The target was the broad specificity phosphatase PhoE from Rhodobacterales.

Target sequence: MRVFYLSHPQIALDRQVPVPRWGLNHQGRLRLEAALSMSWHRKITRIVSSTESKAMETAAHFAEAKSLPLTAFPELHENDRSATGFLPPEEFEAVADAFFAHPDKSIRGWEPARRAQARVIAAVGQVLDGHETGDVLICGHGGVGTLLMLSLAGKPISRDADQPAGGGNLFAFDPESRALLFGWTPLEEMPPL

Starting nanobody, numbered sequentially along its chain: EVQLVESGGGVVQPGGSLRLSCAASGFISSGDILSWVRQAPGKGPEWVSSIILRSGTTLYADSVKGRFTISRDNSKNTLYLQMNSLRPEDTALYYCAKEYRGYPGGFDYSSQGTLVTVSS

Co-folded model of the target and the binder:
């Protein structure tokens, strides 16, 4: 029994829409469609997402193909960046570096990384409470996903562990032991499991 | 810092072919995605094709699938776009781009691009 954590792939940037409501772009949808033919997800019996549009769209892609219900948990959301809203990509990368480097501080009004880590750990505990059989797919985000992965690995918060470009990366862990099985792996590189 | 320089654009008749090149300098990780994006006169950017460097997986917009081929020469650190069966609607300024890690689908357009004109 495994828990897969999948970050959403490429998004449609729209400065007239709040960031949590951004959906997937065409490239991102193509990557998810190709992933449906892979075997790593064959034993999934539960599909869960955050309430953000891009994560729900990612999860819905698998839920529809597998005829499984989709459950959304608000506390799985990305670290709260509402204090800045949209940042141009180069500026975003600089703020994200500081966010990981100073996990106990609020950088530019963002939720501190350590607080976001504690929140996502608790949310995953809620998701897994009472789960009995089969694999679980959790669709979420790169920022809090990296924080969760680092906690499962017993490592300090660092951007060195951040996901590869493009999103659409997953890691897996054992729900009983909470041991990390493998770290961030692009969908396209997933072997048969 | 990665620098990307496009070349190979020009004027071609409908049904013709062109091969675009993108020379990369600086560090490109196996975890990166490289893309071709085009911008027709008076329109916004349109994603054309991507290659996921780690796996070699290629992706295409529906408008170019079957006509365009993205590839990479690792020994020369060069990205290519082979364009066949060109149409007037393919007329655009073509950029190669590297995707930002924290912003999936966000592209860096620091280059000048290369102009492709398809007309009879």
């Amino acid at each position: 029994m495994r828990v897969f954590y999948l970050s959403h792939p490429q998004i449609a940037l729209d400065r007239q829409v709040p960031v949590p409501r951004w959906g997937l772009n065409h490239q991102g949808r193509l990557r998810l469609e190709a992933a449906l033919s892979m075997s790593w997800h064959r034993k999934i019996t539960r599909i869960v997402s955050s309430t953000e549009s891009k994560a729900m769209e990612t999860a819905a892609h698998f839920a529809e193909a597998k005829s499984l219900p989709l459950t959304a948990f608000p506390e799985l959301h990305e670290n709260d960046r509402s204090a800045t809203g949209f940042l141009p990509p180069e500026e975003f990368e600089a703020v994200a570096d500081a966010f990981f480097a100073h996990p106990d501080k609020s950088i530019r009004g963002w939720e501190p990384a350590r607080r976001a880590q504690a929140r996502v750990i608790a949310a995953v505990g809620q998701v897994l409470d009472g789960h009995e059989t089969g694999d679980v797919l959790i669709c979420g985000h790169g920022g809090v996903g990296t924080l969760l992965m680092l906690s499962l690995a017993g490592k300090p918060i660092s951007r060195d562990a951040d996901q590869p470009a493009g999103g659409g990366n997953l890691f897996a862990f054992d729900p009983e032991s909470r041991a990390l099985l493998f770290g961030w792996t692009p969908l396209e590189e997933m072997p048969p499991l | 810092e990665v620098q990307l320089v496009e070349s190979g654009g020009g004027v071609v008749q409908p049904g013709g072919s062109l091969r675009l090149s993108c020379a990369a300098s600086g560090f490109i990780s196996s975890g990166d995605i490289l893309s071709w994006v085009r911008q027709a006169p008076g329109k916004g950017p349109e994603w054309v094709s991507s290659i996921i460097l780690r796996s070699g997986t290629t992706l295409y917009a529906d408008s170019v699938k079957g006509r365009f081929t993205i590839s990479r020469d690792n020994s020369k650190n060069t990205l290519y776009l082979q364009m066949n069966s060109l149409r007037p609607e393919d007329t655009a300024l073509y950029y190669c781009a590297k995707e930002y890690r924290g912003y999936p689908g966000g592209f860096d357009y620091s280059s000048q691009g290369t102009l492709v004109t398809v007309s009879s």

All binding outcomes here rest on scoring the interfaces of predicted structures, so neither structures nor outcomes were measured.

## Step 1

The first mutations were E99→D + R101→W. Binder E99 had hydrogen-bonded to target Q10, while R101 lay against target A165 and the like-charged R159. Predicted affinity decreased, and the variant could not be placed reliably. Aspartate may have been too short to reach Q10, or tryptophan too bulky.

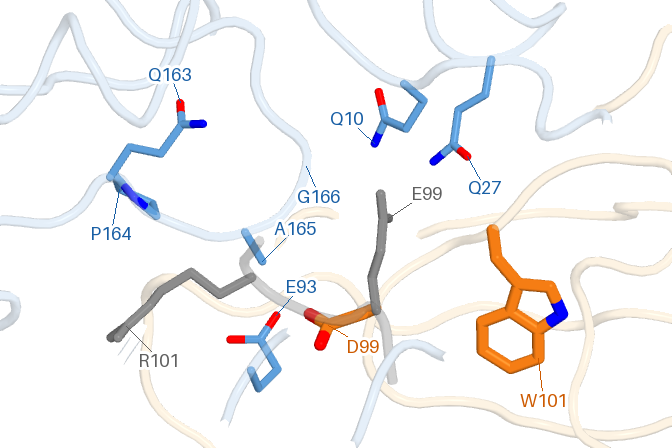
R101→W + E99→D overlaid on the earlier pose, with old side chains in gray, new ones in orange, and target residues including Q10 and A165 in blue. Each close-up shows one of several predicted models, with close polar atoms joined by dashes; the text counts only contacts that most of the models share.

## Step 2

L59→Y + R101→K + Y103→H + P104→L altered several contacts at once. Binder L59 had touched target R31, Y103 rested among target W22, F86 and F92, and P104 fitted against target Q10, G166 and G167. The variant came out behind in the prediction, with no dependable binding geometry. A smaller aromatic ring and the loss of proline's rigidity were plausible costs.

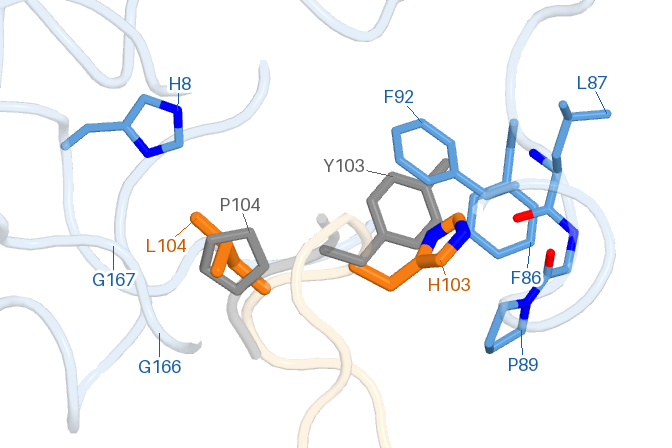
Y103→H + P104→L near target F86, F92, G166 and G167.

## Step 3

G31→V + S55→R + E99→Q + P104→S replaced both binder residues that packed against target Q10. G31 had shared a backbone hydrogen bond with target A165, and S55 grazed target E188 and E189. Computed binding went down. The new contacts were uncertain, though serine may have loosened the loop facing Q10.

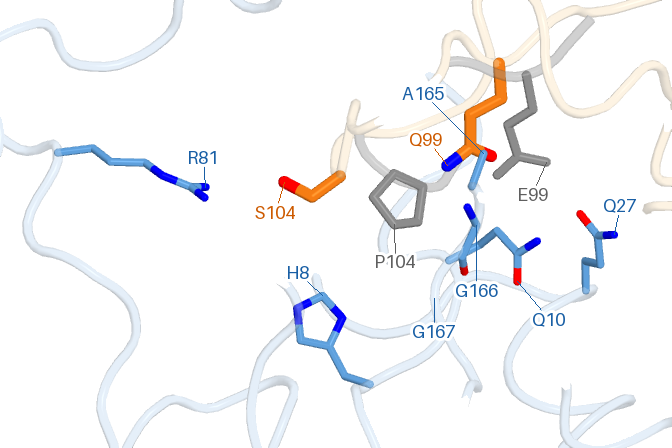
P104→S + E99→Q beside target Q10, G166 and G167.

## Step 4

G105→I was tested alone, at a binder glycine that brushed target Q10, I11, L13 and N25. It decreased predicted affinity and left no convincing complex. The position probably lacked room for a branched side chain, or needed glycine's backbone freedom.

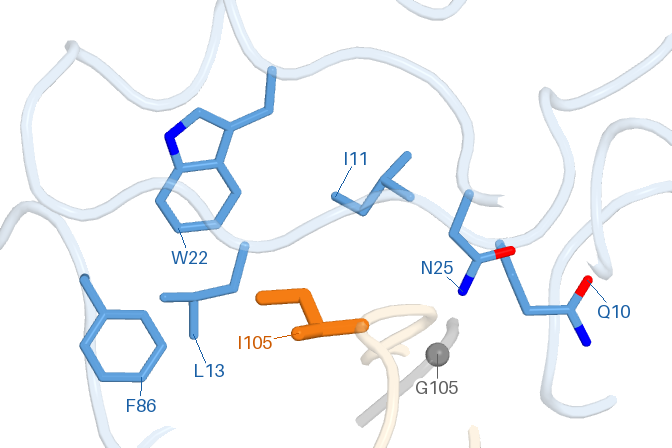
G105→I among target Q10, I11, L13 and N25.

## Step 5

E99→T + G102→V changed the binder's partner for target Q10 and a glycine whose backbone bonded to target E93. The pair fell behind in the prediction, leaving the starting design as the incumbent. No reliable pose emerged; two β-branched residues may have distorted the loop.

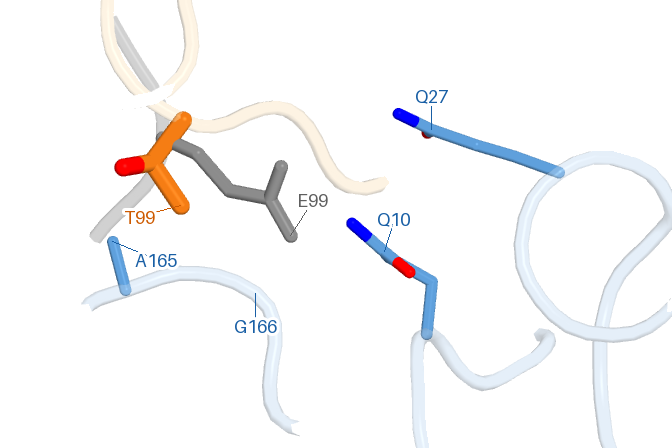
E99→T overlaid on the earlier pose, near target Q10 and Q27.

## Step 6

G31→N added a side chain where the binder had met target A165 through a backbone hydrogen bond. Predicted affinity increased, and the variant became the incumbent. N31 kept that bond and also packed against target P164, the likely source of the gain. Elsewhere, binder Y100 reached target E90 and R101 engaged target D162.

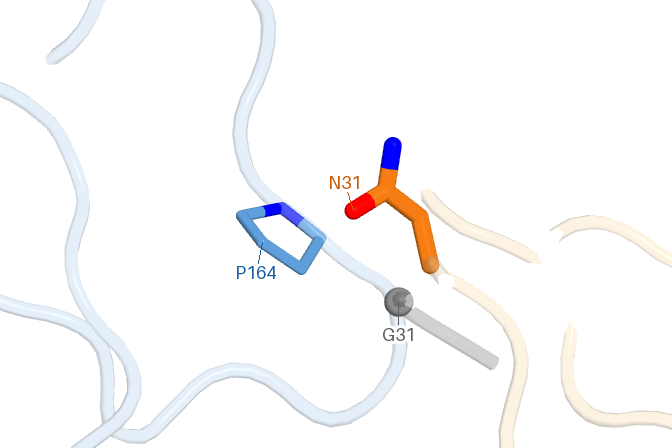
G31→N beside target P164.

## Step 7

Next came R54→K + S55→N + Y100→K + R101→N. Binder R54 had formed a salt bridge with target E189, which S55 also touched. Y100 lay on target P89, E90 and E93, and R101 bonded to the target backbone at D162 and Q163. Computed binding went down sharply. Without a trustworthy pose, the loss could not be traced, although disturbing two patches together probably contributed.

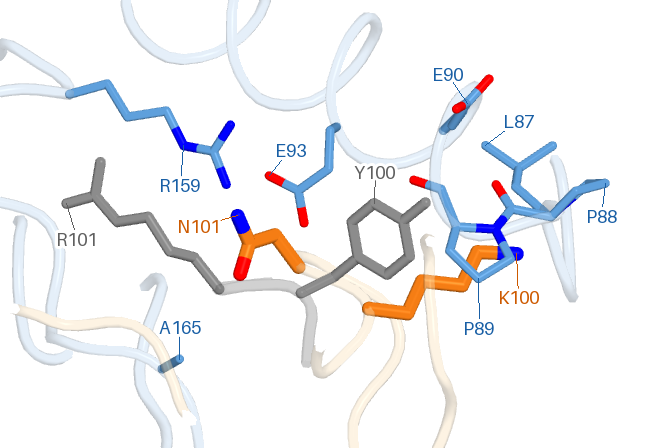
R101→N + Y100→K overlaid on the earlier pose, near target P89, E93 and R159.

## Step 8

Y100→F + G102→K changed two binder residues that contacted target E93. The variant came out behind the incumbent in the prediction. F100 retained only target P89. K102 packed against target F92 and E93 and formed a salt bridge with D162, but approached the positive R81. That repulsion, or the missing tyrosine hydroxyl, may have outweighed the new bridge.

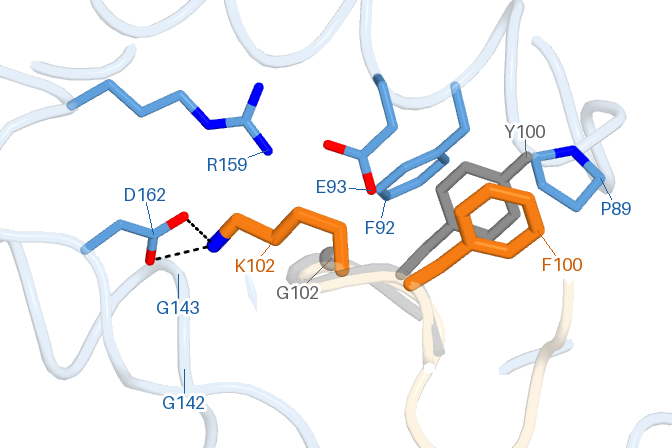
G102→K + Y100→F with target P89, F92, E93 and D162.

## Step 9

N31→F + I33→Q + R101→K + P104→Q replaced binder residues lying along the target loop from D162 to G167, including I33 against A165. Predicted affinity decreased greatly, and the binder's placement became uncertain. Larger side chains may have fitted poorly so close to the target backbone.

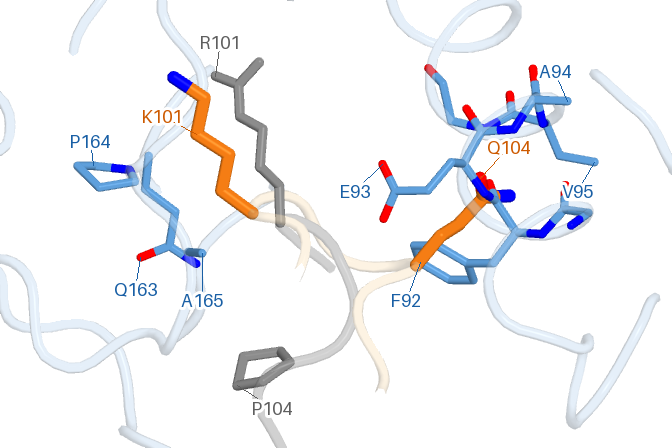
P104→Q + R101→K overlaid on the earlier pose, with target F92, E93, P164 and A165.

## Step 10

S55→N enlarged a binder serine that rested against target E189. Computed binding went down, and no well-defined complex remained. The site may prefer a small residue, but the contacts did not explain why so mild a change mattered.

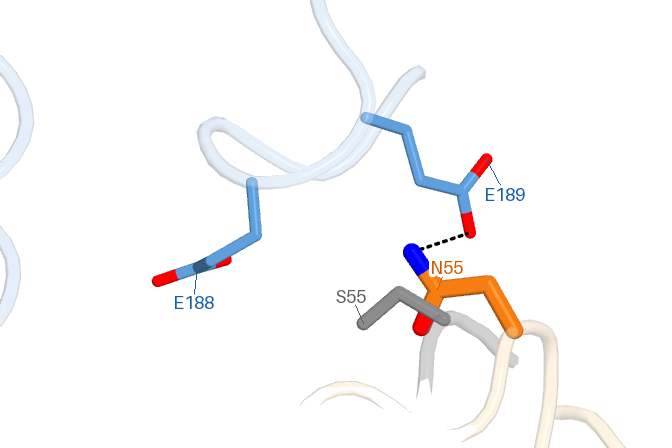
S55→N beside target E188 and E189.

## Step 11

G102→N + G106→L replaced two binder glycines, the first bonded through its backbone to target E93 and the second scarcely reaching target L13. Predicted affinity increased markedly, and both mutations joined N31 in the incumbent. N102 lay against target F92 and hydrogen-bonded to E93, while L106 packed against target L13 and F86. Binder Y100 also gained hydrogen bonds to target P89 and E93. Covering more hydrophobic surface probably helped, although neither mutation was tested alone.

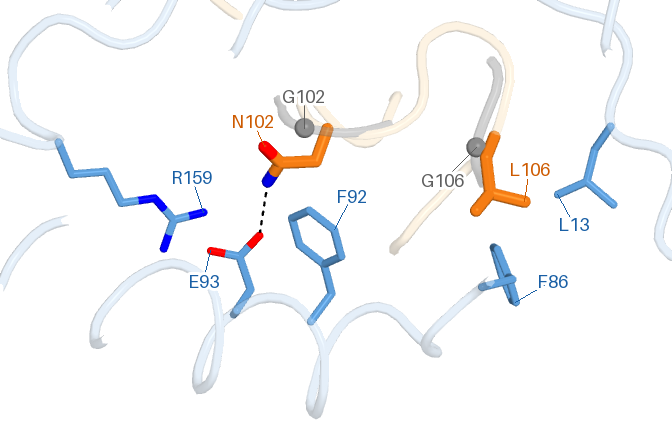
G102→N + G106→L with target L13, F86, F92 and E93.

## Step 12

R54→V replaced the binder arginine that lay across target P186 and paired with E189. The variant came out far behind in the prediction. Valine still touched E189 but lost both the salt bridge and the P186 contact, suggesting that this acidic patch called for a long, positive side chain.

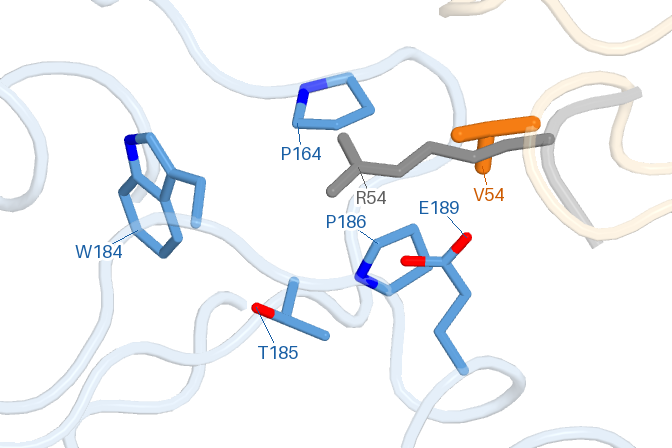
R54→V near target P186 and E189.

## Step 13

I33→H + P104→S put polar groups where binder I33 had touched target A165 and P104 had nestled against target H8, Q10, G166 and G167. Computed binding dropped steeply. H33 hydrogen-bonded to target Q10 and the A165 backbone, and S104 to the backbone of G166 and G167. However, the H8 contact disappeared, as did the hydrogen bonds of binder Y100. The new bonds probably could not repay the cost of stripping water from polar groups and freeing the loop.

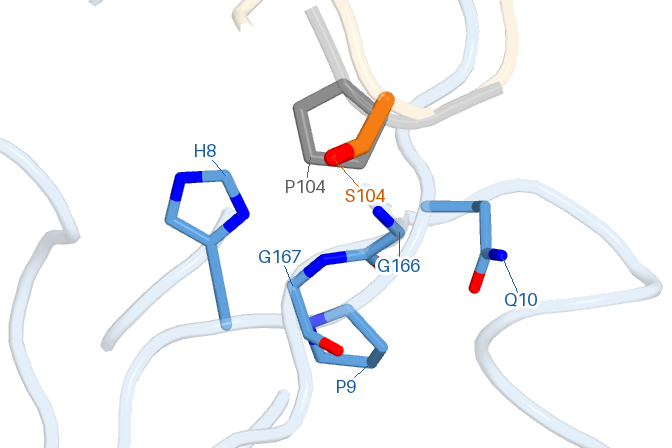
P104→S among target H8, Q10, G166 and G167.

## Step 14

R101→Y + G105→N changed a binder arginine now resting on target A165 and the glycine skirting target Q10, I11 and N25. A large decrease in predicted affinity followed, with no credible pose. As in step 4, a side chain at 105 may have caused crowding, though the tyrosine could also have contributed.

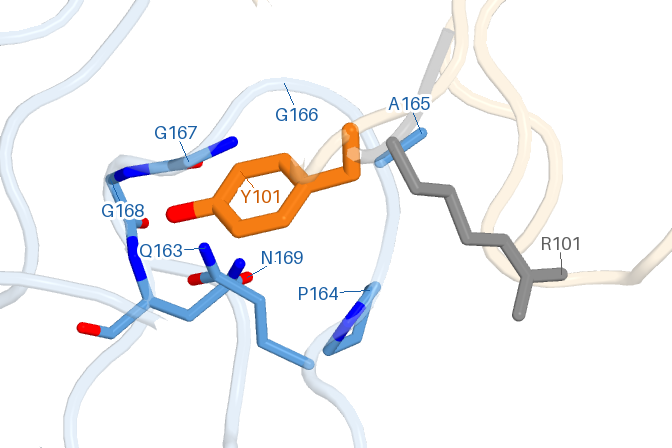
R101→Y overlaid on the earlier pose, near target P164, A165 and G166.

## Step 15

S30→R + G56→E + Y100→R + R101→K included two binder positions, 30 and 56, that lacked lasting target contacts. Y100 had bonded to target P89 and E93, and R101 had touched A165. The variant came out ahead in the prediction, and all four mutations entered the incumbent. R100 packed against target P89 and hydrogen-bonded to the L87 backbone, whereas R30, E56 and K101 made no consistent contact. Binder E99 gained a bond to target Q27, and Y103 reached target I11 and V19. The loop may have settled more closely, but no single mutation could be credited.

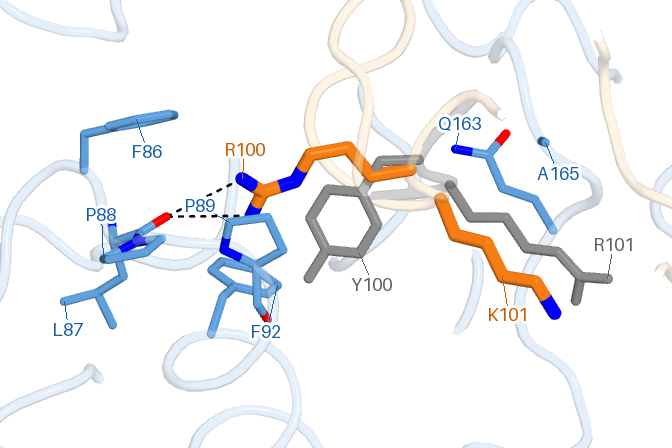
Y100→R + R101→K with target L87, P89 and A165.

## Step 16

N31→D + L59→K + E99→D + R100→D altered the binder's contacts with target P164, R31, Q10 and P89, respectively. Computed binding went far down, and the interface could not be modelled with confidence. Lysine may have been repelled by target R31, and the aspartates at 99 and 100 may have fallen short of the former hydrogen-bond partners.

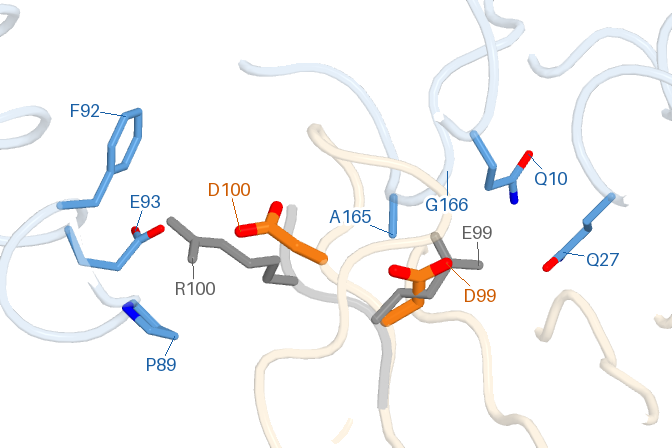
R100→D + E99→D overlaid on the earlier pose, near target Q10, Q27 and P89.

## Step 17

In N31→M + D32→T + R100→K + Y103→R, the first two binder positions bordered target A165. R100 had bonded to target L87, and Y103 had sat among target I11, V19, W22, F86 and F92. Predicted affinity decreased substantially. M31 and T32 preserved the earlier contacts, but K100 only grazed the target. R103 bonded to the L87 backbone and kept F86 and F92, yet lost I11, V19 and W22. A charged chain probably filled this hydrophobic pocket less well than an aromatic ring.

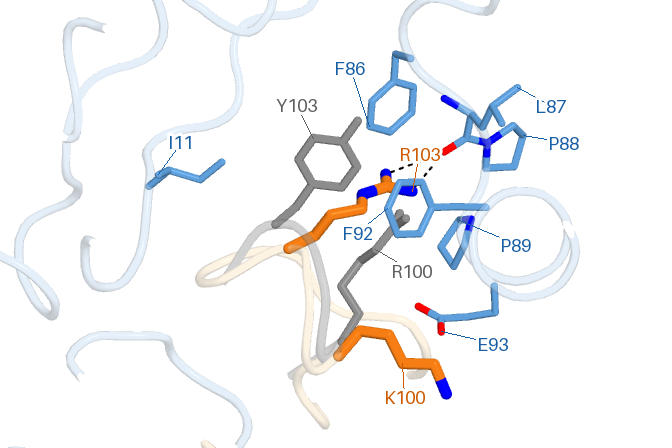
Y103→R + R100→K with target I11, F86, L87 and F92.

## What the predictions favored

The best design was the incumbent from step 15, whose predicted affinity far exceeded that of the start. It carried S30→R + G31→N + G56→E + Y100→R + R101→K + G102→N + G106→L.

Final sequence: EVQLVESGGGVVQPGGSLRLSCAASGFISRNDILSWVRQAPGKGPEWVSSIILRSETTLYADSVKGRFTISRDNSKNTLYLQMNSLRPEDTALYYCAKERKNYPGLFDYSSQGTLVTVSS

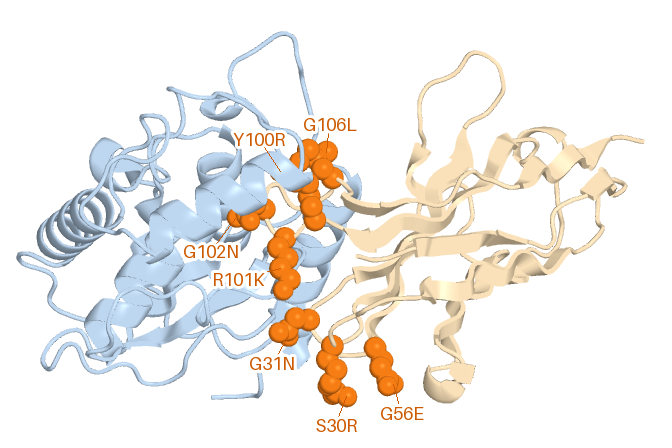
The final complex, with the target in pale blue, the binder in pale orange, and side chains that differ from the start as orange spheres.

The binder loop from 99 to 106 carried much of the modelled interface. The predictions favored an aromatic residue at 103 and leucine at 106 against the hydrophobic surface around target F86, followed along the target's Q10 loop by proline at 104 and glycine at 105. Favored designs also had polar side chains with suitable reach: E99 for target Q10 and Q27, R100 for the target L87 backbone, and N102 for target E93. Most of these preferences were inferred from combined mutations.

Outside that loop, single mutations supported asparagine at 31 against target P164, arginine at 54 for target E189, and serine at 55. Binder W47, S50, I52 and L59 covered the target helix around Q27 and R31, though only L59 was varied. The predictions disfavored variants that shortened E99, enlarged G105, removed the salt bridge at 54, or placed polar substitutes at 33, 103 and 104. Extra hydrogen bonds did not ensure better computed binding when existing packing was lost.